# Fitting a helical minibinder to a DUF4920 protein

A tryptophan stands on one of the target's β-strands, offering a broad aromatic face and a ring NH that can donate a hydrogen bond. The target was a DUF4920 domain-containing protein from Sphingobacteriaceae, possibly a single domain of it, and the binder was a 63-residue miniprotein. All structures were models, and whether a mutation strengthened, weakened or preserved binding was decided by computation, not measurement.

Target sequence: MKRNLLYIFFLSLTILSCTDRKKIRLHGFNNFKGVVLGDSVVNNNVRDLSAMLDLVQGGDREKVTIKGRVDNVAKDGANWLTIKLPNNDLMKVNFEDNNFSVPKDIKGKTVVLKGMAKADVLNIAQQKEIAQQIGLSKNAIDSIKSPKRIISFDAKGMVIL

Starting binder: SEKEKLKEEIRELKDKINDVIDNPKDVPVYKEEDGEPTEEAKQGLEDAIQYVTWEALELKKKL

Co-folded model of the target and the binder:
Amino acid sequence: MKRNLLYIFFLSLTILSCTDRKKIRLHGFNNFKGVVLGDSVVNNNVRDLSAMLDLVQGGDREKVTIKGRVDNVAKDGANWLTIKLPNNDLMKVNFEDNNFSVPKDIKGKTVVLKGMAKADVLNIAQQKEIAQQIGLSKNAIDSIKSPKRIISFDAKGMVIL
Amino acid sequence: SEKEKLKEEIRELKDKINDVIDNPKDVPVYKEEDGEPTEEAKQGLEDAIQYVTWEALELKKKL
């Protein structure tokens, strides 16, 4: 009886060790002096964050490499981070490749991101519909008075400097 | 079940967002100067709501 429980316990520990994506975290360093995650990021044509406000408007998409400081990192179970733009908007950075996890201790560090910049404009009705879908209070819904621009980034690669 | 756990996590996030909106003075980032919320407090409240909204929407995709 206890022998079968010991085998299940060992198998569980082995599976957890084998699924610890060490190859993702140990994917080598490059010329950026940092930890490389996902696709390689070349050190040329790196755009300033102010370019995000100019390059992407109302549903536009653009492939770009940007450099910025991590504002916050999503909690356990999610694989995204935020960067504060020069106009104080939050930009959500999503990672399309689920073969690596964003380290949770990189708040305040500088990163270089390669990927797709995106912008959307939500009118008042669209914002209220989202608010209703997630069950926000009447006060929250009634406070929506103007269009909102959402800038986001789908990253294929990141270097943590 | 995993689905029921996700629904509970989403409910908790919704309650957090509503609490920030309805009771902003109780949020740690909240500060006033001369009876008015500071610009840092206004921005911090907006950022907190946006961040938790993204968390809730990401979890909802798994349902």
């Amino acid at each position: 009886m206890k022998r079968n429980l010991l085998y299940i316990f060992f198998l569980s520990l082995t599976i957890l060790s084998c699924t610890d994506r060490k190859k993702i975290r140990l994917h080598g360093f490059n010329n950026f002096k940092g930890v490389v995650l996902g696709d390689s990021v070349v050190n040329n044509n790196v755009r300033d964050l102010s370019a995000m406000l100019d390059l992407v408007q109302g549903g536009d998409r653009e492939k770009v490499t940007i450099k910025g400081r991590v504002d916050n990192v999503a909690k356990d179970g999610a694989n995204w981070l935020t960067i504060k733009l020069p106009n104080n908007d939050l930009m959500k950075v999503n990672f399309e490749d689920n073969n690596f996890s964003v380290p949770k201790d990189i708040k305040g560090k500088t990163v270089v991101l390669k990927g797709m910049a995106k912008a959307d404009v939500l009118n008042i009705a669209q914002q209220k519909e989202i608010a209703q879908q997630i069950g926000l209070s009447k006060n929250a819904i009634d406070s929506i008075k103007s269009p909102k621009r959402i800038i986001s980034f789908d990253a294929k690669g990141m270097v943590i400097l | 079940s995993e689905k029921e756990k996700l629904k509970e996590e989403i409910r908790e996030l919704k309650d957090k967002i509503n609490d920030v909106i309805d009771n902003p003075k109780d949020v740690p980032v909240y500060k006033e100067e001369d009876g008015e919320p500071t610009e840092e407090a206004k921005q911090g409240l907006e950022d907190a709501i946006q961040y938790v909204t993204w968390e809730a929407l990401e979890l909802k995709k798994k349902l």

That tryptophan was the target's Trp80. The binder's first helix lay along the target's Ile134 to Ala140, while its second crossed the strands bearing Trp80, Thr82, Leu90 and Lys92. Each mutant was built from and compared with the incumbent, the best design so far.

## 1. N18D and Y51I

Binder Asn18 hydrogen-bonded to the backbone of the target's Gly135 and Ser137, and Tyr51 packed against the target's Asn72, Trp80 and Thr82. Relative to the incumbent, N18D with Y51I made the predicted interaction weaker. No reliable pose emerged, so the new contacts were unknown and neither mutation could be blamed alone.

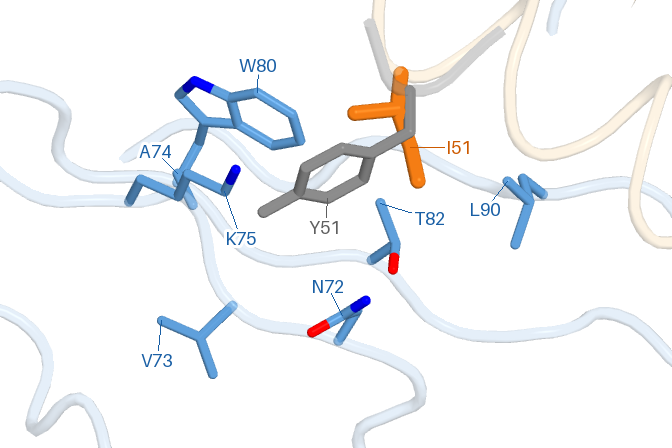
Y51I overlaid on the earlier pose near target Asn72, Trp80 and Thr82, with the old side chain gray, the new one orange and target residues blue. Only one of the repeated predictions is pictured each time, with dashes for its possible hydrogen bonds; some don't hold up in repeat predictions, and the text doesn't count them.

## 2. N18Y and D47I

Besides its hydrogen bonds, binder Asn18 touched the target's Leu136 and Ser137; Asp47 formed a salt bridge with the target's Lys84 and lay against Leu90. With N18Y and D47I built in, the target was expected to find a looser partner. The placement was uncertain. A bulky ring may have suited the backbone beside position 18 poorly, and isoleucine offered no polar group at 47.

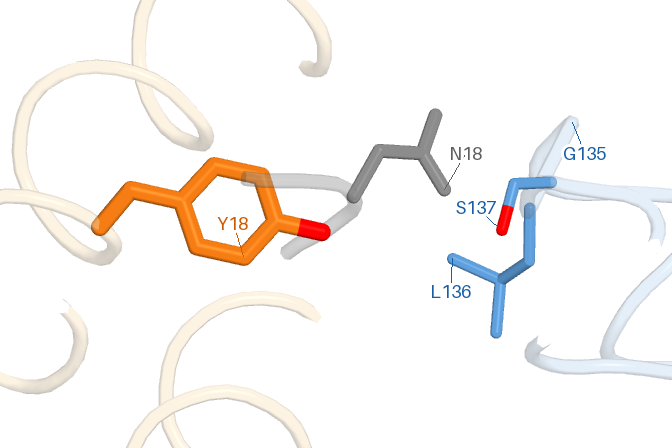
N18Y overlaid on the earlier pose beside target Gly135, Leu136 and Ser137.

## 3. D47S and E55F

Binder Asp47 paired with the target's Lys84, and Glu55 rested on the target's Trp80. D47S and E55F sent predicted binding down. The model settled on no clear arrangement, so there was no evidence that phenylalanine stacked on Trp80, however attractive two neighboring rings might look.

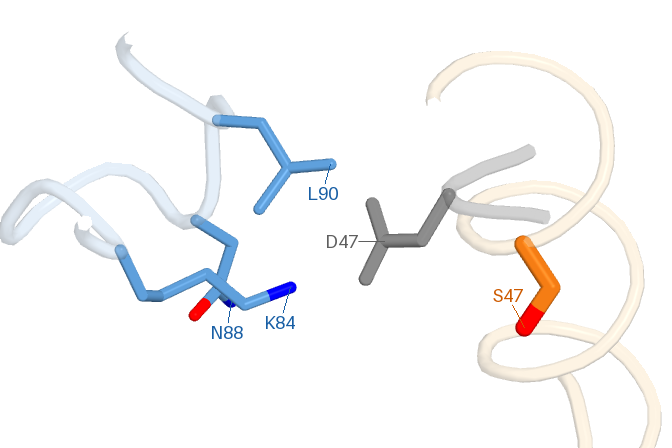
D47S overlaid on the earlier pose near target Lys84, Asn88 and Leu90.

## 4. E55Q and K62H

Binder Glu55 touched the target's Trp80, while Lys62 hydrogen-bonded to the backbone of the target's Gly77. The computed call on E55Q with K62H was worse. No trustworthy pose resulted. Glutamine preserved shape but removed charge, and histidine shortened the reach toward the loop; either might have mattered.

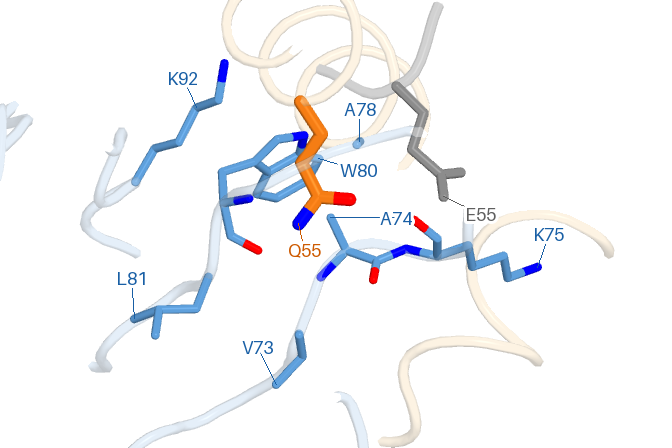
E55Q overlaid on the earlier pose near target Lys75 and Trp80.

## 5. D22G, E58D, K60I and K62Q

Binder Asp22 hydrogen-bonded to the target's Ser137, and Glu58 lay on the target's Trp80 while pairing with Lys92. Binder Lys60 and Lys62 reached the target backbone at Gln133 and Gly77. Together, the mutations weakened the modelled interaction. The complex was poorly defined, perhaps because so many polar contacts were disturbed at once.

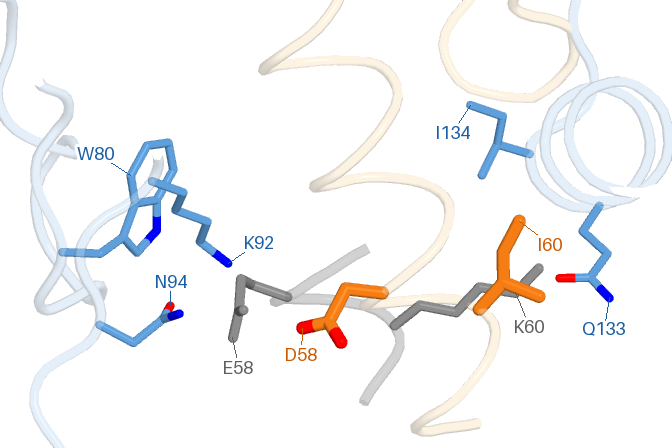
E58D and K60I overlaid on the earlier pose near target Trp80, Lys92 and Gln133.

## 6. N18E, A48Q, Y51K and W54K

Binder Asn18 bound the target's Gly135–Ser137 loop, and Ala48 had no steady partner. Binder Tyr51 and Trp54 both covered the target's Trp80 and Thr82, with Trp54 also reaching Leu90 and Lys92. So altered, the binder was predicted to be a looser partner, and it could not be placed reliably. Trading both rings for lysines probably sacrificed packing and brought positive charge near the target's Lys92.

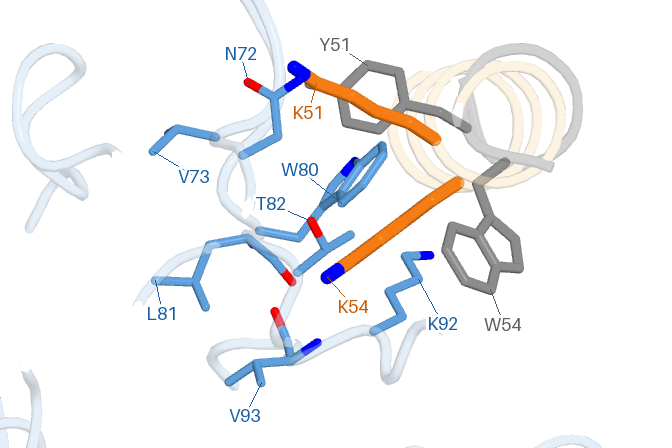
Y51K and W54K overlaid on the earlier pose near target Trp80, Thr82 and Lys92.

## 7. I21T and E55V

Binder Ile21 packed against the target's Ala140, and Glu55 against the target's Trp80. Computed binding fell with I21T and E55V. No convincing pose was found. Both replacements were smaller and may have fallen short of their partners, and neither favors a helix.

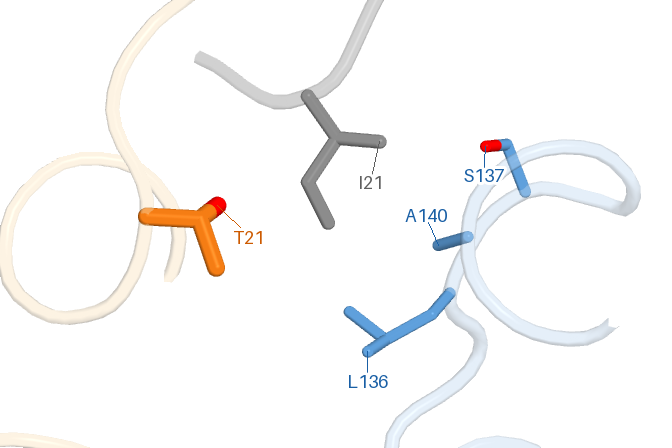
I21T overlaid on the earlier pose beside target Leu136, Ser137 and Ala140.

## 8. Q43N, Q50D, E58Q and K62E

Binder Gln43, Gln50 and Lys62 hydrogen-bonded, respectively, to the target's Asn88 backbone, Lys148 and Gly77 backbone. Binder Glu58 formed the salt bridge with the target's Lys92. The prediction for this set was worse, with the docking left unresolved. Shortening positions 43 and 50 may have put their partners out of reach, while glutamate at 62 could not donate lysine's hydrogen bond.

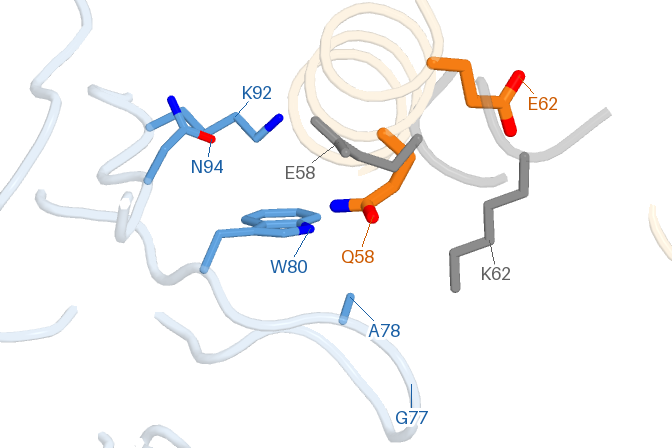
E58Q and K62E overlaid on the earlier pose near target Gly77, Trp80 and Lys92.

## 9. N18D, D47P, Q50F and L57P

Binder Asn18 met the target's Ser137 loop, Asp47 the target's Lys84, Gln50 its Lys148 and Leu57 its Ile134. Against the incumbent, these mutations gave a weaker predicted interaction and no dependable pose. Proline lacks the backbone NH that a helix needs, so two in the second helix probably distorted it, masking any effect of the other mutations.

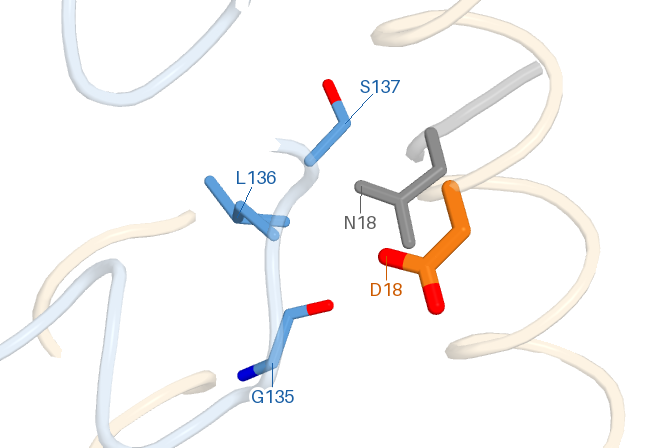
N18D overlaid on the earlier pose beside target Gly135, Leu136 and Ser137.

## 10. I21V and Q50V

Binder Ile21 touched the target's Ala140, and Gln50 hydrogen-bonded to the target's Lys148. With I21V and Q50V installed, the target was expected to hold the binder more loosely. The pose was indeterminate. Valine trimmed only one carbon at 21, but at 50 it removed the hydrogen-bonding amide altogether, making that the likelier cost.

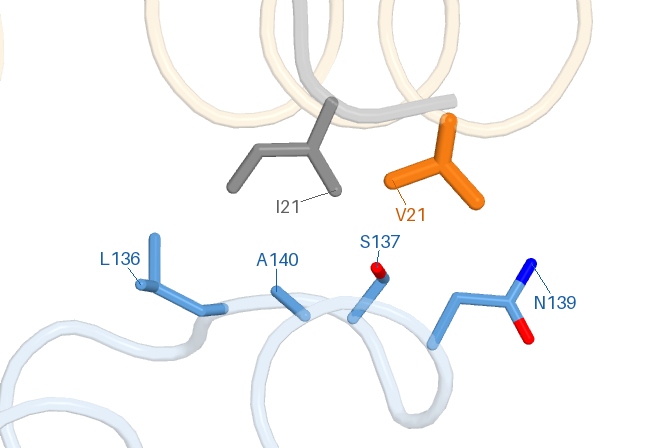
I21V overlaid on the earlier pose near target Leu136 and Ala140.

## 11. K14Y, I17E, N18S and I21M

Binder Lys14, Ile17, Asn18 and Ile21 lined the first helix, meeting the target's Ile134, Leu136, Ser137 and Ala140 in turn. Modelled binding went down with this mutant, and no clear complex formed in the prediction. Putting glutamate against the target's nonpolar Leu136 was a plausible cause, though it was not tested separately.

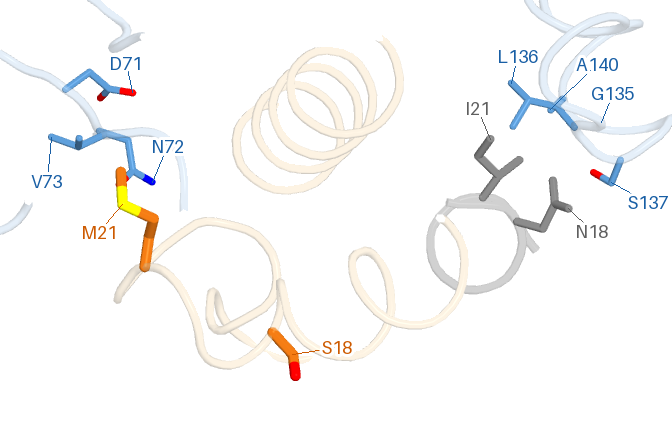
I21M and N18S overlaid on the earlier pose near target Leu136, Ser137 and Ala140.

## 12. K14A, D47N, Y51I and E58D

Binder Lys14 lay on the target's Ile134, and Tyr51 on the target's Asn72, Trp80 and Thr82. Binder Asp47 and Glu58 formed the salt bridges to the target's Lys84 and Lys92. The computed call was far better, and all four mutations passed into the new incumbent.

The pose shifted. Binder Ala14 only grazed the target's Ile134–Leu136 stretch. Binder Asn47 hydrogen-bonded to the target's Asn88 backbone and, with Ile51, packed against its Leu90; Ile51 also retained the target's Asn72. Binder Asp58 touched the target's Ala78 and hydrogen-bonded to Trp80, presumably through the ring NH.

Elsewhere, binder Gln43 gained a hydrogen bond to the target's Asp89. Binder Asn18 gained one to the target's Ser137 but lost the Gly135 backbone, while binder Asp22 released the target's Ser137 and Glu55 left its Trp80.

Smaller side chains may have let the helices settle into a closer fit, outweighing the lost salt bridges. Y51I and E58D had both appeared in losing mutants, so the credit belonged to the combination.

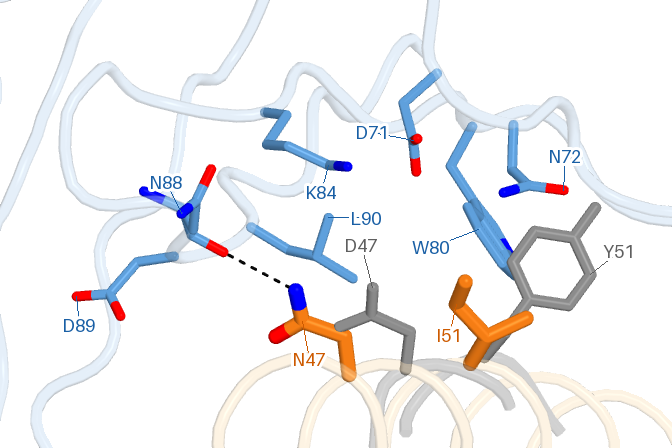
Y51I and D47N near target Asn72, Lys84, Asn88 and Leu90.

## 13. I49L, W54K, L57I and K61A

Binder Trp54 now packed against the target's Trp80, Thr82 and Lys92, and Leu57 against the target's Ile130 and Ile134. Binder Ile49 had no steady contact, and Lys61 just brushed the target's Glu96. Relative to the incumbent, the mutations made the predicted interaction much weaker. No reliable pose survived. Losing the large ring at 54 was the leading suspect, although isoleucine's branching at 57 might also have spoiled the packing.

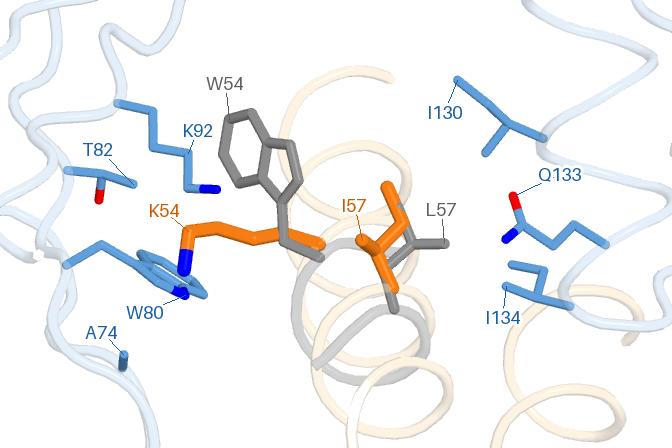
W54K and L57I overlaid on the earlier pose near target Trp80, Lys92, Ile130 and Ile134.

## 14. A14K, I51E, W54F and D58E

Binder Ala14 skimmed the target's Ile134, Ile51 packed on its Asn72 and Leu90, and binder Trp54 and Asp58 both engaged the target's Trp80. This mutant, which restored the starting residues at 14 and 58, was predicted to be a far looser partner. Its placement was doubtful. A charge beside the target's Leu90 and a smaller ring at 54 could each have undermined the nonpolar center.

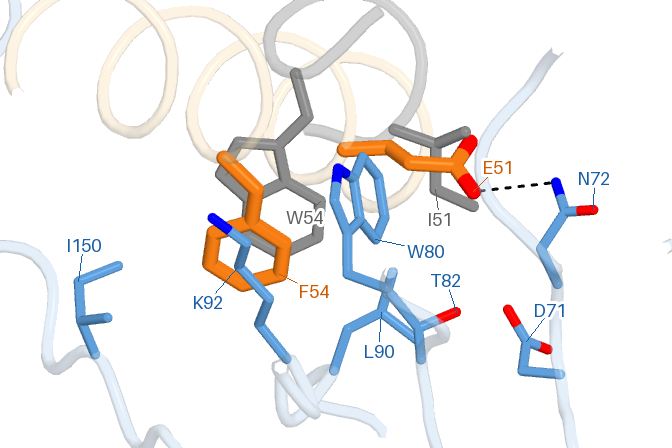
W54F and I51E near target Asn72, Trp80, Thr82 and Leu90.

## 15. N18Q and W54Y

Binder Asn18 hydrogen-bonded to both backbone and side chain of the target's Ser137, while Trp54 covered the target's Trp80, Thr82 and Lys92. Predicted binding went down with N18Q and W54Y.

Binder Gln18 kept the bond to the target's Ser137 side chain but lost the backbone. Binder Tyr54 no longer reached the target's Thr82, which Ile51 picked up, and binder Asp22 lost a hydrogen bond to the target's Asn139. Glutamine was probably too long and tyrosine too small to reproduce the fit.

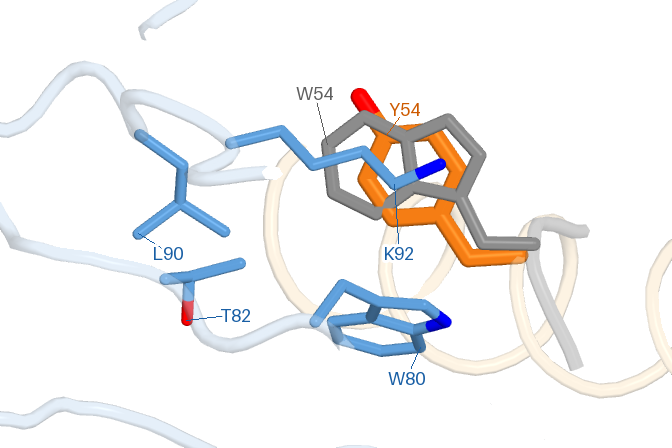
W54Y near target Trp80, Thr82, Leu90 and Lys92.

## 16. W54D and K60S

Binder Trp54 lay across the target's Trp80 patch, and Lys60 rested against the target's Gln133. The computed call on W54D with K60S was far worse, without a credible pose. Aspartate could in principle pair with the target's Lys92, but it probably left most of the surface beneath the old ring uncovered.

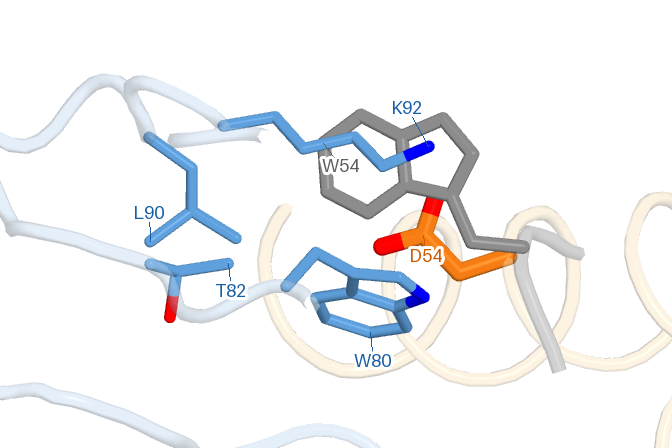
W54D overlaid on the earlier pose near target Trp80, Thr82 and Lys92.

## 17. N18D, D22F, Q43N and K60F

Binder Asn18, Asp22 and Gln43 hydrogen-bonded to the target's Ser137, Asn139 and Asp89, respectively, and Lys60 touched the target's Gln133. Compared with the incumbent, the modelled interaction became much weaker.

The pose moved. Binder Asp18 held only the side chain of the target's Ser137, Phe22 merely packed on its Asn139, and Asn43 and Phe60 found no steady partners. Binder Gln50 and Thr53 also lost the target's Lys148 and Ile134. The peripheral contacts may have been holding the helices in register.

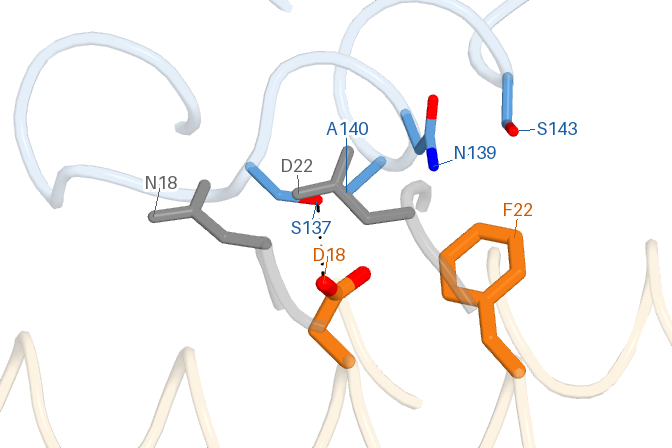
D22F and N18D near target Ser137 and Asn139, with the old binder overlaid on the new pose.

## 18. E9K and N18D

Binder Glu9 had no steady target contact, and Asn18 bound the backbone and side chain of the target's Ser137. With E9K and N18D engineered in, the target was predicted to find a tighter partner, and both mutations were kept.

Binder Asp18 preserved both kinds of hydrogen bond and added packing on the target's Leu136. Binder Lys9 lightly touched the target's Asp76, and Glu55 regained the target's Trp80. A short carboxylate may suit Ser137, just before a target helix, and the charge reversal at 9 may have favored approach to Asp76. Neither was isolated, and N18D had lost in other company.

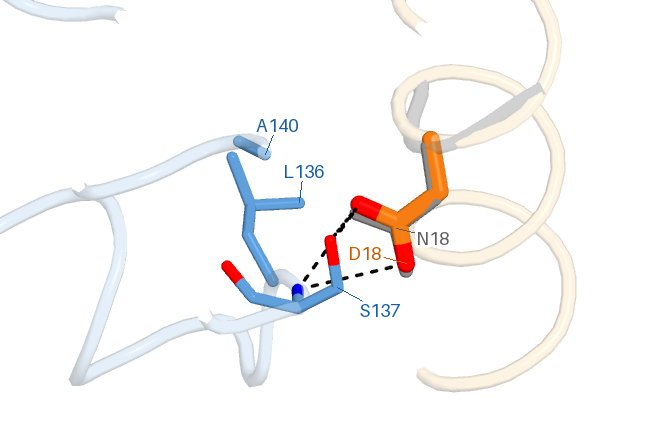
N18D beside target Leu136, Ser137 and Ala140.

## The resulting design

Mutant 18 was the best overall, carrying E9K, K14A, N18D, D47N, Y51I and E58D. It was predicted to bind far better than the starting design, with a confidently modelled interface.

Final binder: SEKEKLKEKIRELADKIDDVIDNPKDVPVYKEEDGEPTEEAKQGLENAIQIVTWEALDLKKKL

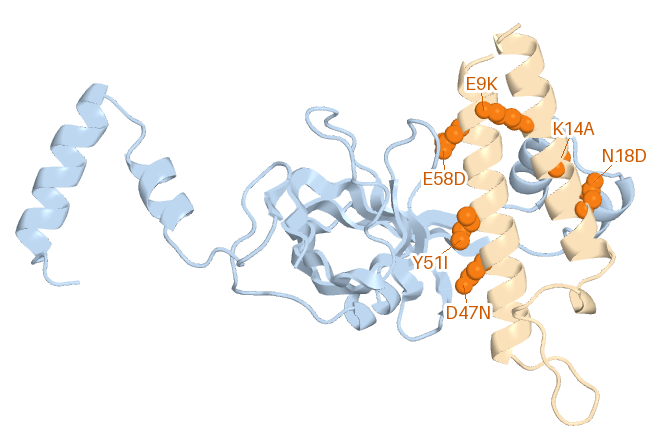
The whole final complex, with the target pale blue, the binder pale orange and side chains that differ from the start as orange spheres.

## What this target wants

At the center, the predictions favored binder Trp54 over the target's Trp80, Thr82 and Lys92; every mutant replacing it lost, though always with other mutations present. Beside it they favored a compact hydrophobe, Ile51, against the target's Leu90, and short polar residues: Asn47 for the target's Asn88 backbone and Asp58 for its Trp80.

The target's Ile130, Ile134, Leu136 and Ala140 were best met by nonpolar surface, supplied by binder Ile10, Ile17, Ile21, Thr53, Ala56 and Leu57, with a small residue at 14. Around the rim, the models favored hydrogen bonds from binder Asp18, Asp22, Gln43 and Gln50 to the target's Ser137, Asn139, Asp89 and Lys148, respectively.

The predictions argued against charges at binder positions 17, 51 and 54, longer side chains at 18, shortened or nonpolar ones at the rim's hydrogen bonds, and prolines within the second helix. These preferences came from combinations of mutations, so each is best retested in the design meant to carry it.